Q: How can a helical binder grip a site where greasy side chains lie among charged and polar ones? The target is an EF-hand domain-containing protein from Malpighiales.

Target sequence: MEEISETAKAYYANLSEKQKRLAKDFFNEMDKDGDGKITFDEYEQRIKPKKGFNPIASSDFFRKLDKDGNGTLDFDEFVTLHYICATRRVFYCDECRVFLDRVYFTCVQCFNGSGNTYDLCVSCYRDKNIINHHKDAVFLDNYTMLHAKRNQNNASASKGKKGVEETVELAK

Starting binder: SIVKILKIIRKKAESELKDLTDYLIELEEEADEGSEEDQENIKIVKELIDEVQYIIQKANMLIFFLE

Computed backbone of the complex, before any changes:
């Protein structure tokens, strides 16, 4: 939670004044009694999904946002929730259902496809008991996936592609 | 439904953000810093990017809480 909280603060700091006002408006909407705090009941009532699983709707997730443990979120703690919702940064491990608050692994085949992604926390990736999701599934972390995607978009940058193809041929 | 409309708006805004961002890169690469017209065009595109980002942000928040 520390890394995503720092990321959220950086994201918020770089918002325009109009975008910062929008974030404050959403906070004030959740703070129904106007005391500058969001209670767990106000949070749950707003976040609770009508159907399906929502990794951020749990009391466990609220407690992770509530760093001082006072049972409420002030605006500074809300900034993390705002980042997650405003950027659609709602990911969870497809094996253990934990909210992914840091670097995780994603199936390359699912990521490049048109369906849902298949994502793993570090622990589930390490334990390998789920590698047979697709029998030939290849998983990359977030940074490696971005690097691979960048090389793909730079089709004129054939040097990297040639290097990978040569490595594969030598391994045959 | 309102969520369906918001998703359509978001999709269009995301496409426009990409087009504006690509255009901004081209403008900045070709701009003459002494040209007031070039600098004004860059400013306008940056303002449009900000507006589109605001639309995406608002749509994401509304969809998340309404869905």

A: It has to cover the nonpolar surface while leaving polar groups with partners or access to water. At the start, the binder's second helix lies across target L22, F26, C85 and A86, while its first helix approaches target R88. All structures and binding effects here are computed from models, not measured.

Q: Give me a call on E14V with F64Q: keep, cut, or indifferent?

A: Indifferent; predicted binding is flat, and the starting binder remains the working design. The first-helix E14 loses its salt bridge to target R88. In the second helix, Q64 retains the phenylalanine's contacts with target I56 and C85 but not I47. Binder Q57 also drops a hydrogen bond to target Q19. These losses don't explain the unchanged result.

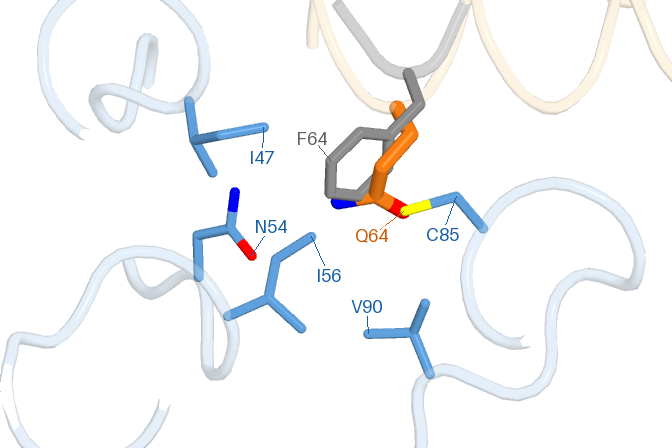
F64Q near target I47, I56 and C85, with the old side chain gray, the new one orange and target residues blue. Throughout, dashed lines are the polar contacts of just the one model drawn; the text goes by what most predictions agree on, which may be fewer bonds.

Q: True or false: E67Q makes the binder a weaker binder of the target.

A: False; its predicted binding barely shifts, and the mutation is left out. The terminal glutamate has no lasting target contact, and glutamine only grazes target K50, so this charge seems to matter little.

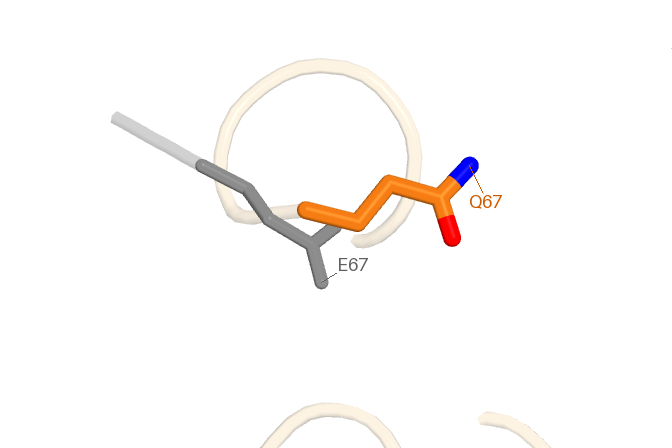
E67Q, with no target residue close enough to draw.

Q: Is binding diminished in the E14Q, Q57N variant?

A: Yes, it is predicted to be diminished. E14 pairs with target R88, and the second-helix Q57 hydrogen-bonds to target Q19 and H82. Removing the charge or shortening the amide's reach could hurt, but the variant's placement is too uncertain to tell.

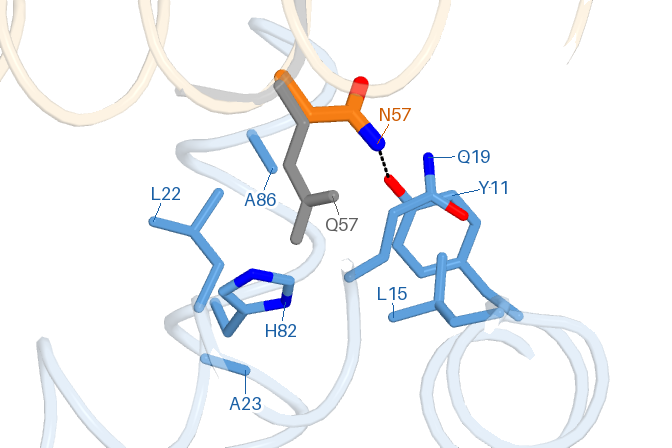
Q57N among target Q19, L22, H82 and A86.

Q: What's the binding verdict on Q57I?

A: Favorable: stronger predicted binding, making this the working design. Isoleucine gives up the hydrogen bonds to target Q19 and H82 and nestles against Q19, L22 and A86. Binder D50 gains a hydrogen bond involving backbone with target Q19. Covering this partly greasy patch apparently outweighs the glutamine's polar contacts.

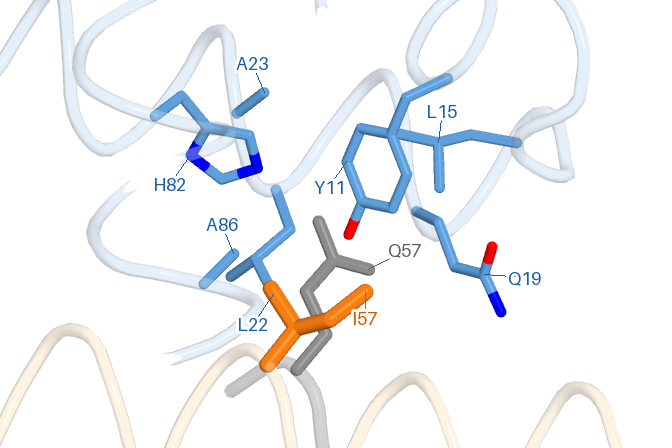
Q57I beside target Q19, L22, H82 and A86.

Q: Keep, cut, or indifferent on Y54S?

A: Cut; modelled binding worsens. The tyrosine, in the second helix, lies across target K18, Q19 and L22, which serine hardly reaches, and binder L62 loses contact with target F26. New hydrogen bonds from binder D50 to target S16 and Q19 apparently cannot replace the ring's broad coverage.

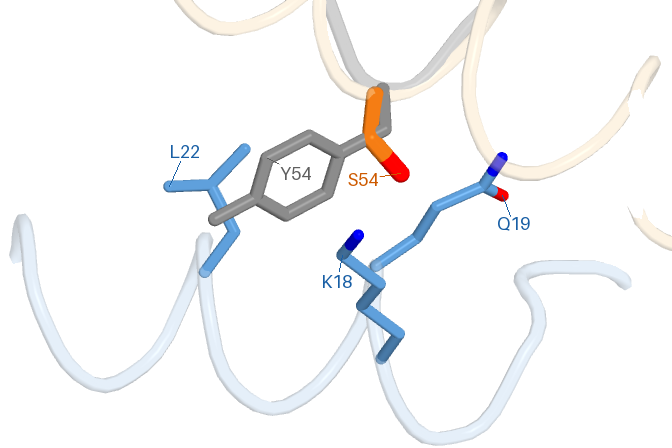
Y54S facing target K18, Q19 and L22.

Q: True or false: I57W with F65L weakens binding.

A: True, it is predicted to become far weaker. Tryptophan leaves target Q19 and L22 for L15, H82, A86 and T87, and binder D50's hydrogen bond disappears. Just past the second helix, L65 keeps target F26 and meets R46, but loses M30 and I47. Excess bulk at one position and too little at the other may both contribute.

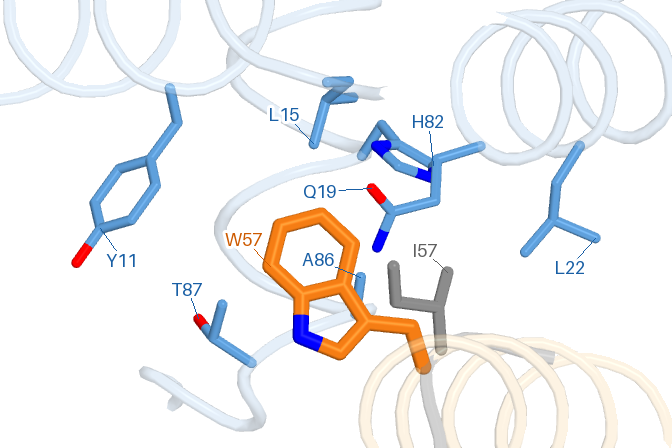
I57W amid target L15, Q19, L22, H82, A86 and T87.

Q: Is binding diminished with R10A and D50T?

A: Yes, according to the prediction. Binder R10, in the first helix, rests against target R88 despite their like charges. Alanine loses that contact, and binder E14's salt bridge goes too. T50 preserves the backbone hydrogen bond with target Q19, so the visible losses center on R88, though neither mutation is isolated.

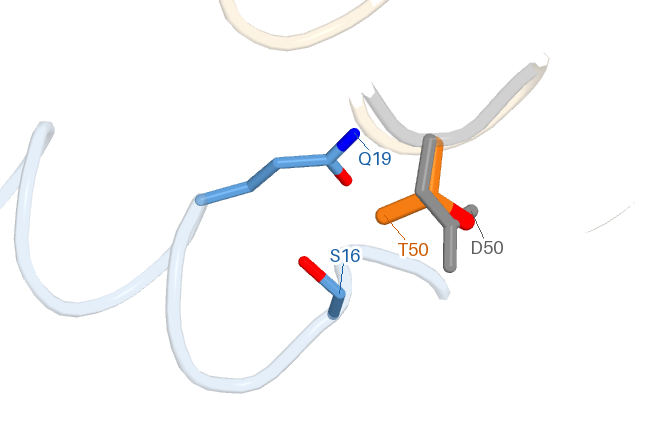
D50T near target S16 and Q19, with the old binder overlaid on the new pose.

Q: What's the verdict on L62K with F65M?

A: Indifferent: no real predicted change, so neither is adopted. Lysine touches target F26 as leucine does, plausibly through its hydrocarbon stem. Methionine holds target F26 and M30 while losing I47. This edge seems to tolerate flexible chains that supply nonpolar surface.

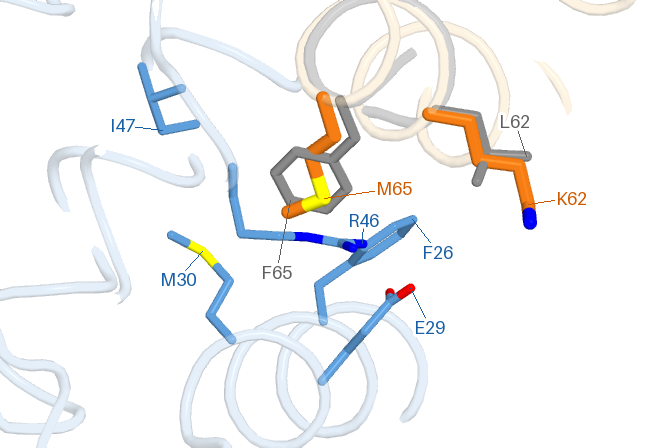
F65M and L62K around target F26, M30 and I47.

Q: Give me a call on E14W.

A: Cut; computed binding worsens. Tryptophan trades the salt bridge to target R88 for no lasting contact, and binder F64 loses touch with target V90. The variant containing E14V loses the same bridge without a net penalty, so the missing charge may not be the whole explanation.

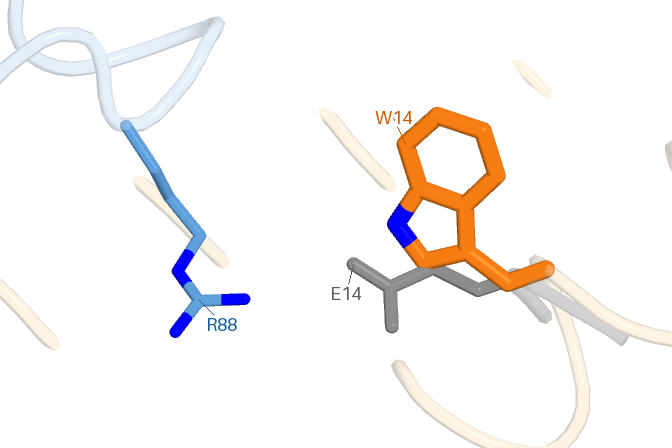
E14W near target R88.

Q: True or false: N60K with E67Y makes a weaker binder.

A: True, far weaker in the prediction, with no reliable bound arrangement. The second-helix N60 hydrogen-bonds to the backbone of target A86 and leans on R88, whereas E67 merely brushes target K50. A long, positive lysine beside that arginine is the likelier culprit, but that is inference.

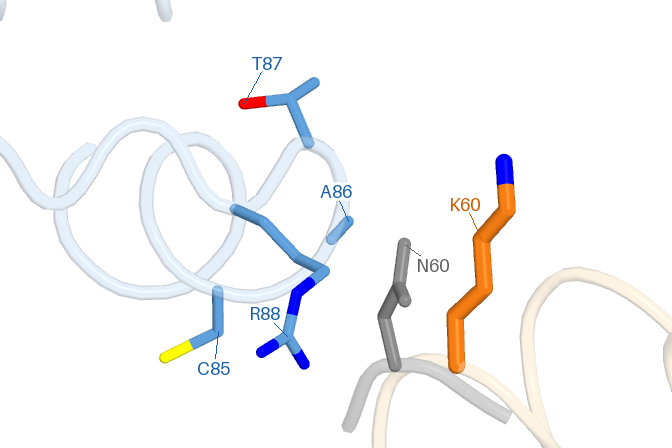
N60K beside target C85, A86, T87 and R88.

Q: Is binding diminished in the Q53M, N60S variant?

A: Yes, modelled binding is diminished. Binder position 53 only skims target Q19 with either side chain. Serine preserves the hydrogen bond to target A86 but loses contact with R88, suggesting that asparagine offers useful reach as well.

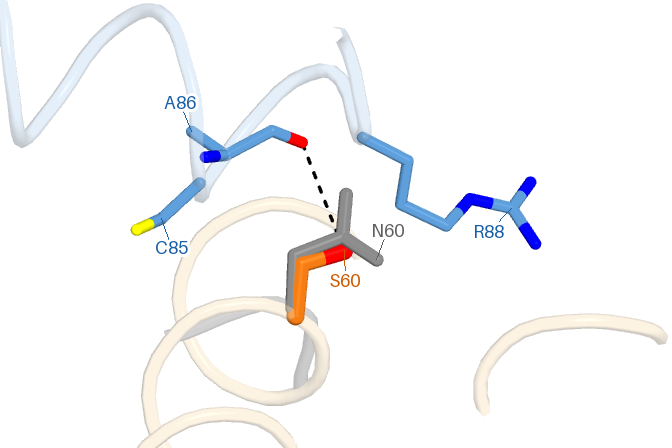
N60S near target C85, A86 and R88, with the old binder superimposed on the new pose.

Q: What's the binding verdict on R10P?

A: Unfavorable: weaker predicted binding. Both this position's contact with target R88 and binder E14's salt bridge vanish. Proline also lacks the backbone NH that a helix needs, so it may distort the first helix.

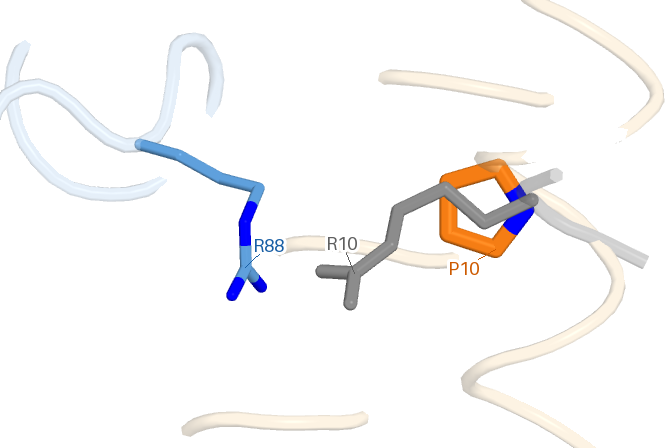
R10P opposite target R88.

Q: Keep, cut, or indifferent on I57S with M61V?

A: Cut; predicted binding worsens sharply. Serine only grazes the target Q19, L22 and A86 that isoleucine covers, and binder D50's hydrogen bond is lost. In the second helix, V61 keeps the methionine's contacts with target F26, C85 and A86 but misses H82. Shrinking both probably leaves the center underfilled.

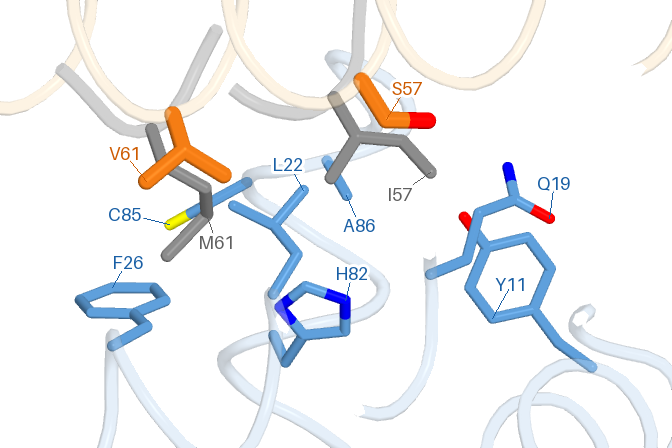
M61V and I57S facing target Q19, L22, F26, H82, C85 and A86.

Q: True or false: I55T with E67Q weakens binding.

A: False, it is predicted to strengthen, and both join the working design. Position 55, in the second helix, has no lasting target contact before or after, and position 67 still just brushes target K50. The contacts don't explain the gain. E67Q alone is neutral in the starting binder, which hints at a role for T55 without establishing it.

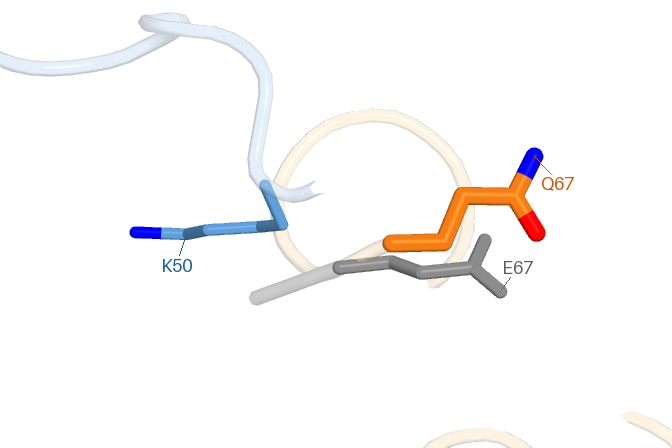
E67Q near target K50.

Q: Is binding diminished with N60W?

A: Yes, greatly diminished in the prediction, and no dependable pose emerges. Asparagine fits against target A86 and R88 while bonding to A86's backbone. A bulky indole probably cannot fit that space and reproduce the bond.

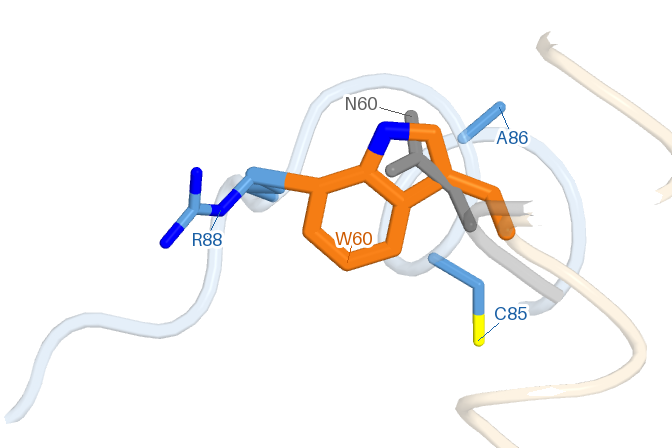
N60W beside target C85, A86 and R88.

Q: What's the verdict on R10Y with M61T?

A: Unfavorable: much weaker computed binding. Tyrosine maintains contact with target R88, although binder E14's salt bridge breaks. Threonine retains only target F26, abandoning H82, C85 and A86. A short polar residue seems a poor substitute for methionine's reach, though both mutations may contribute.

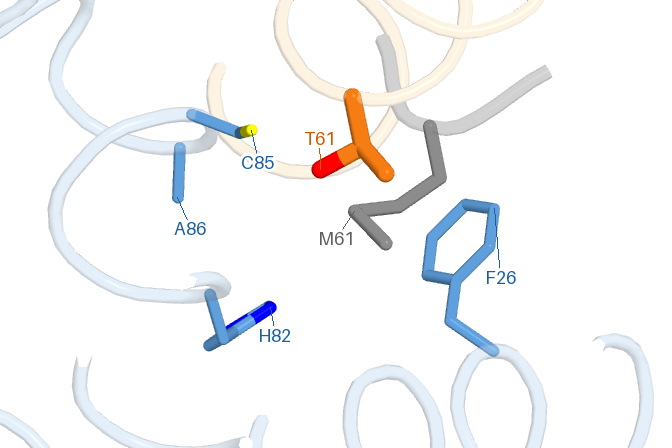
M61T facing target F26, H82, C85 and A86.

Q: Give me a call on K58S with F64Y.

A: Cut; predicted binding worsens. The second-helix K58 lies against target L22, while serine scarcely meets L22 or F26. Y64 keeps target I56 and C85, adding V90 and a backbone-to-backbone hydrogen bond with K48. Losing lysine's nonpolar stem may outweigh those gains, or the new hydroxyl may be costly to bury.

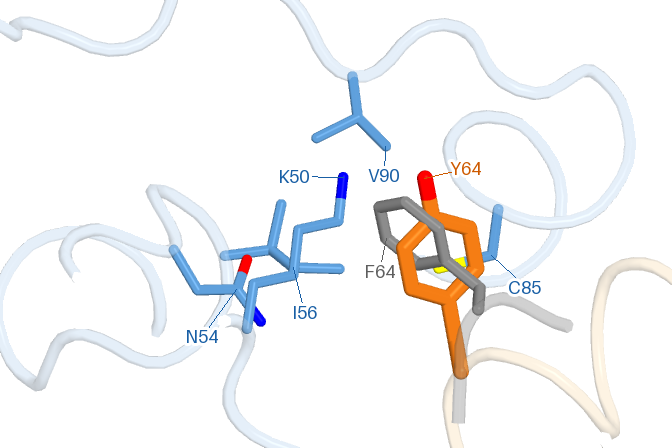
F64Y near target I56, C85 and V90.

Q: True or false: E51I with I57L makes a weaker binder.

A: True, it is expected to be far weaker, and its placement is unresolved. E51I removes a second-helix salt bridge to target K18, while I57L changes the branching against target Q19, L22 and A86. Either charge or shape could be responsible.

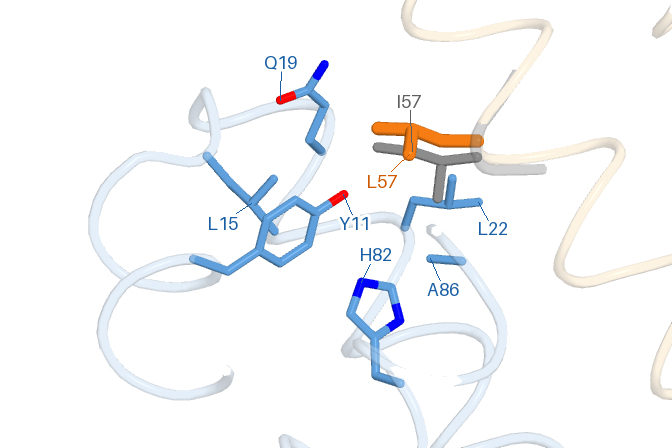
I57L among target Q19, L22, H82 and A86.

Q: Is binding diminished in the R10S, L66D variant?

A: No; predicted binding is enhanced, and both mutations are kept. In the binder's tail, L66 only grazes target K50, whereas aspartate forms a salt bridge with K48 and a backbone-to-backbone hydrogen bond with R46. The pose shifts: binder V3 contacts target K48, and binder L62 gains a backbone hydrogen bond with it. S10 leaves target R88, binder E14's bridge is lost, and binder K7 approaches R88's like charge. Other variants replacing R10 fare worse, so D66 is the plausible driver, though it is never isolated.

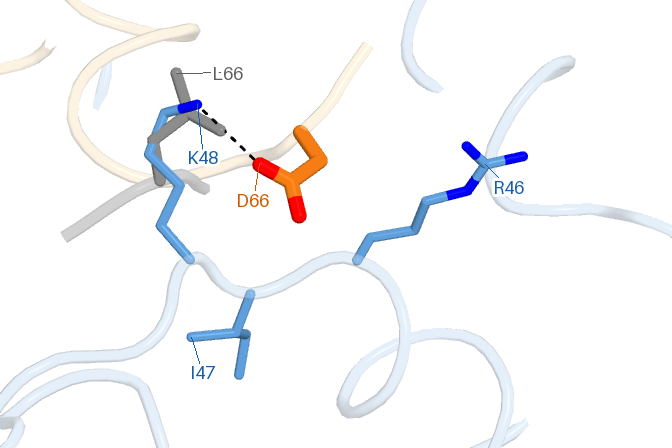
L66D beside target R46, I47 and K48, with the old binder overlaid on the new pose.

Q: Which design comes out best?

A: This last one, carrying R10S, I55T, Q57I, L66D and E67Q. Its predicted binding is far better than the starting binder's, and its interface is confidently modelled.

Final binder: SIVKILKIISKKAESELKDLTDYLIELEEEADEGSEEDQENIKIVKELIDEVQYTIIKANMLIFFDQ

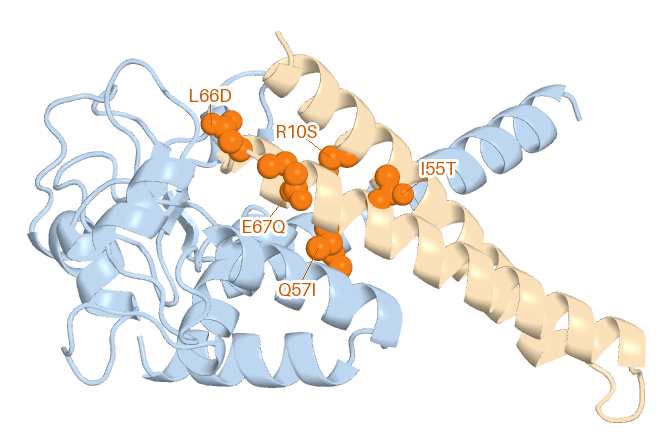
The final complex, with the target pale blue, the binder pale orange and side chains that differ from the start as orange spheres.

Q: What does this target want from a binder?

A: The predictions favor a well-filled, largely nonpolar face on the second helix. Single mutations support a broad ring at binder position 54 over target K18, Q19 and L22, isoleucine at 57 against L22 and A86, and a compact residue at 60, where asparagine bonds to A86's backbone.

Paired mutations suggest, less firmly, long side chains at binder positions 58 and 61, covering target L22 and the F26 to A86 patch, and an acid at 66 for target K48. Binder F64 and F65 cover the surface around target I47, I56 and C85, though both allow some substitution.

The predictions disfavor shrinking the central side chains, tryptophan at binder positions 14 or 60 and possibly 57, and proline at 10. Polar contacts need judging individually, since the best design does without both Q57's hydrogen bonds and E14's salt bridge.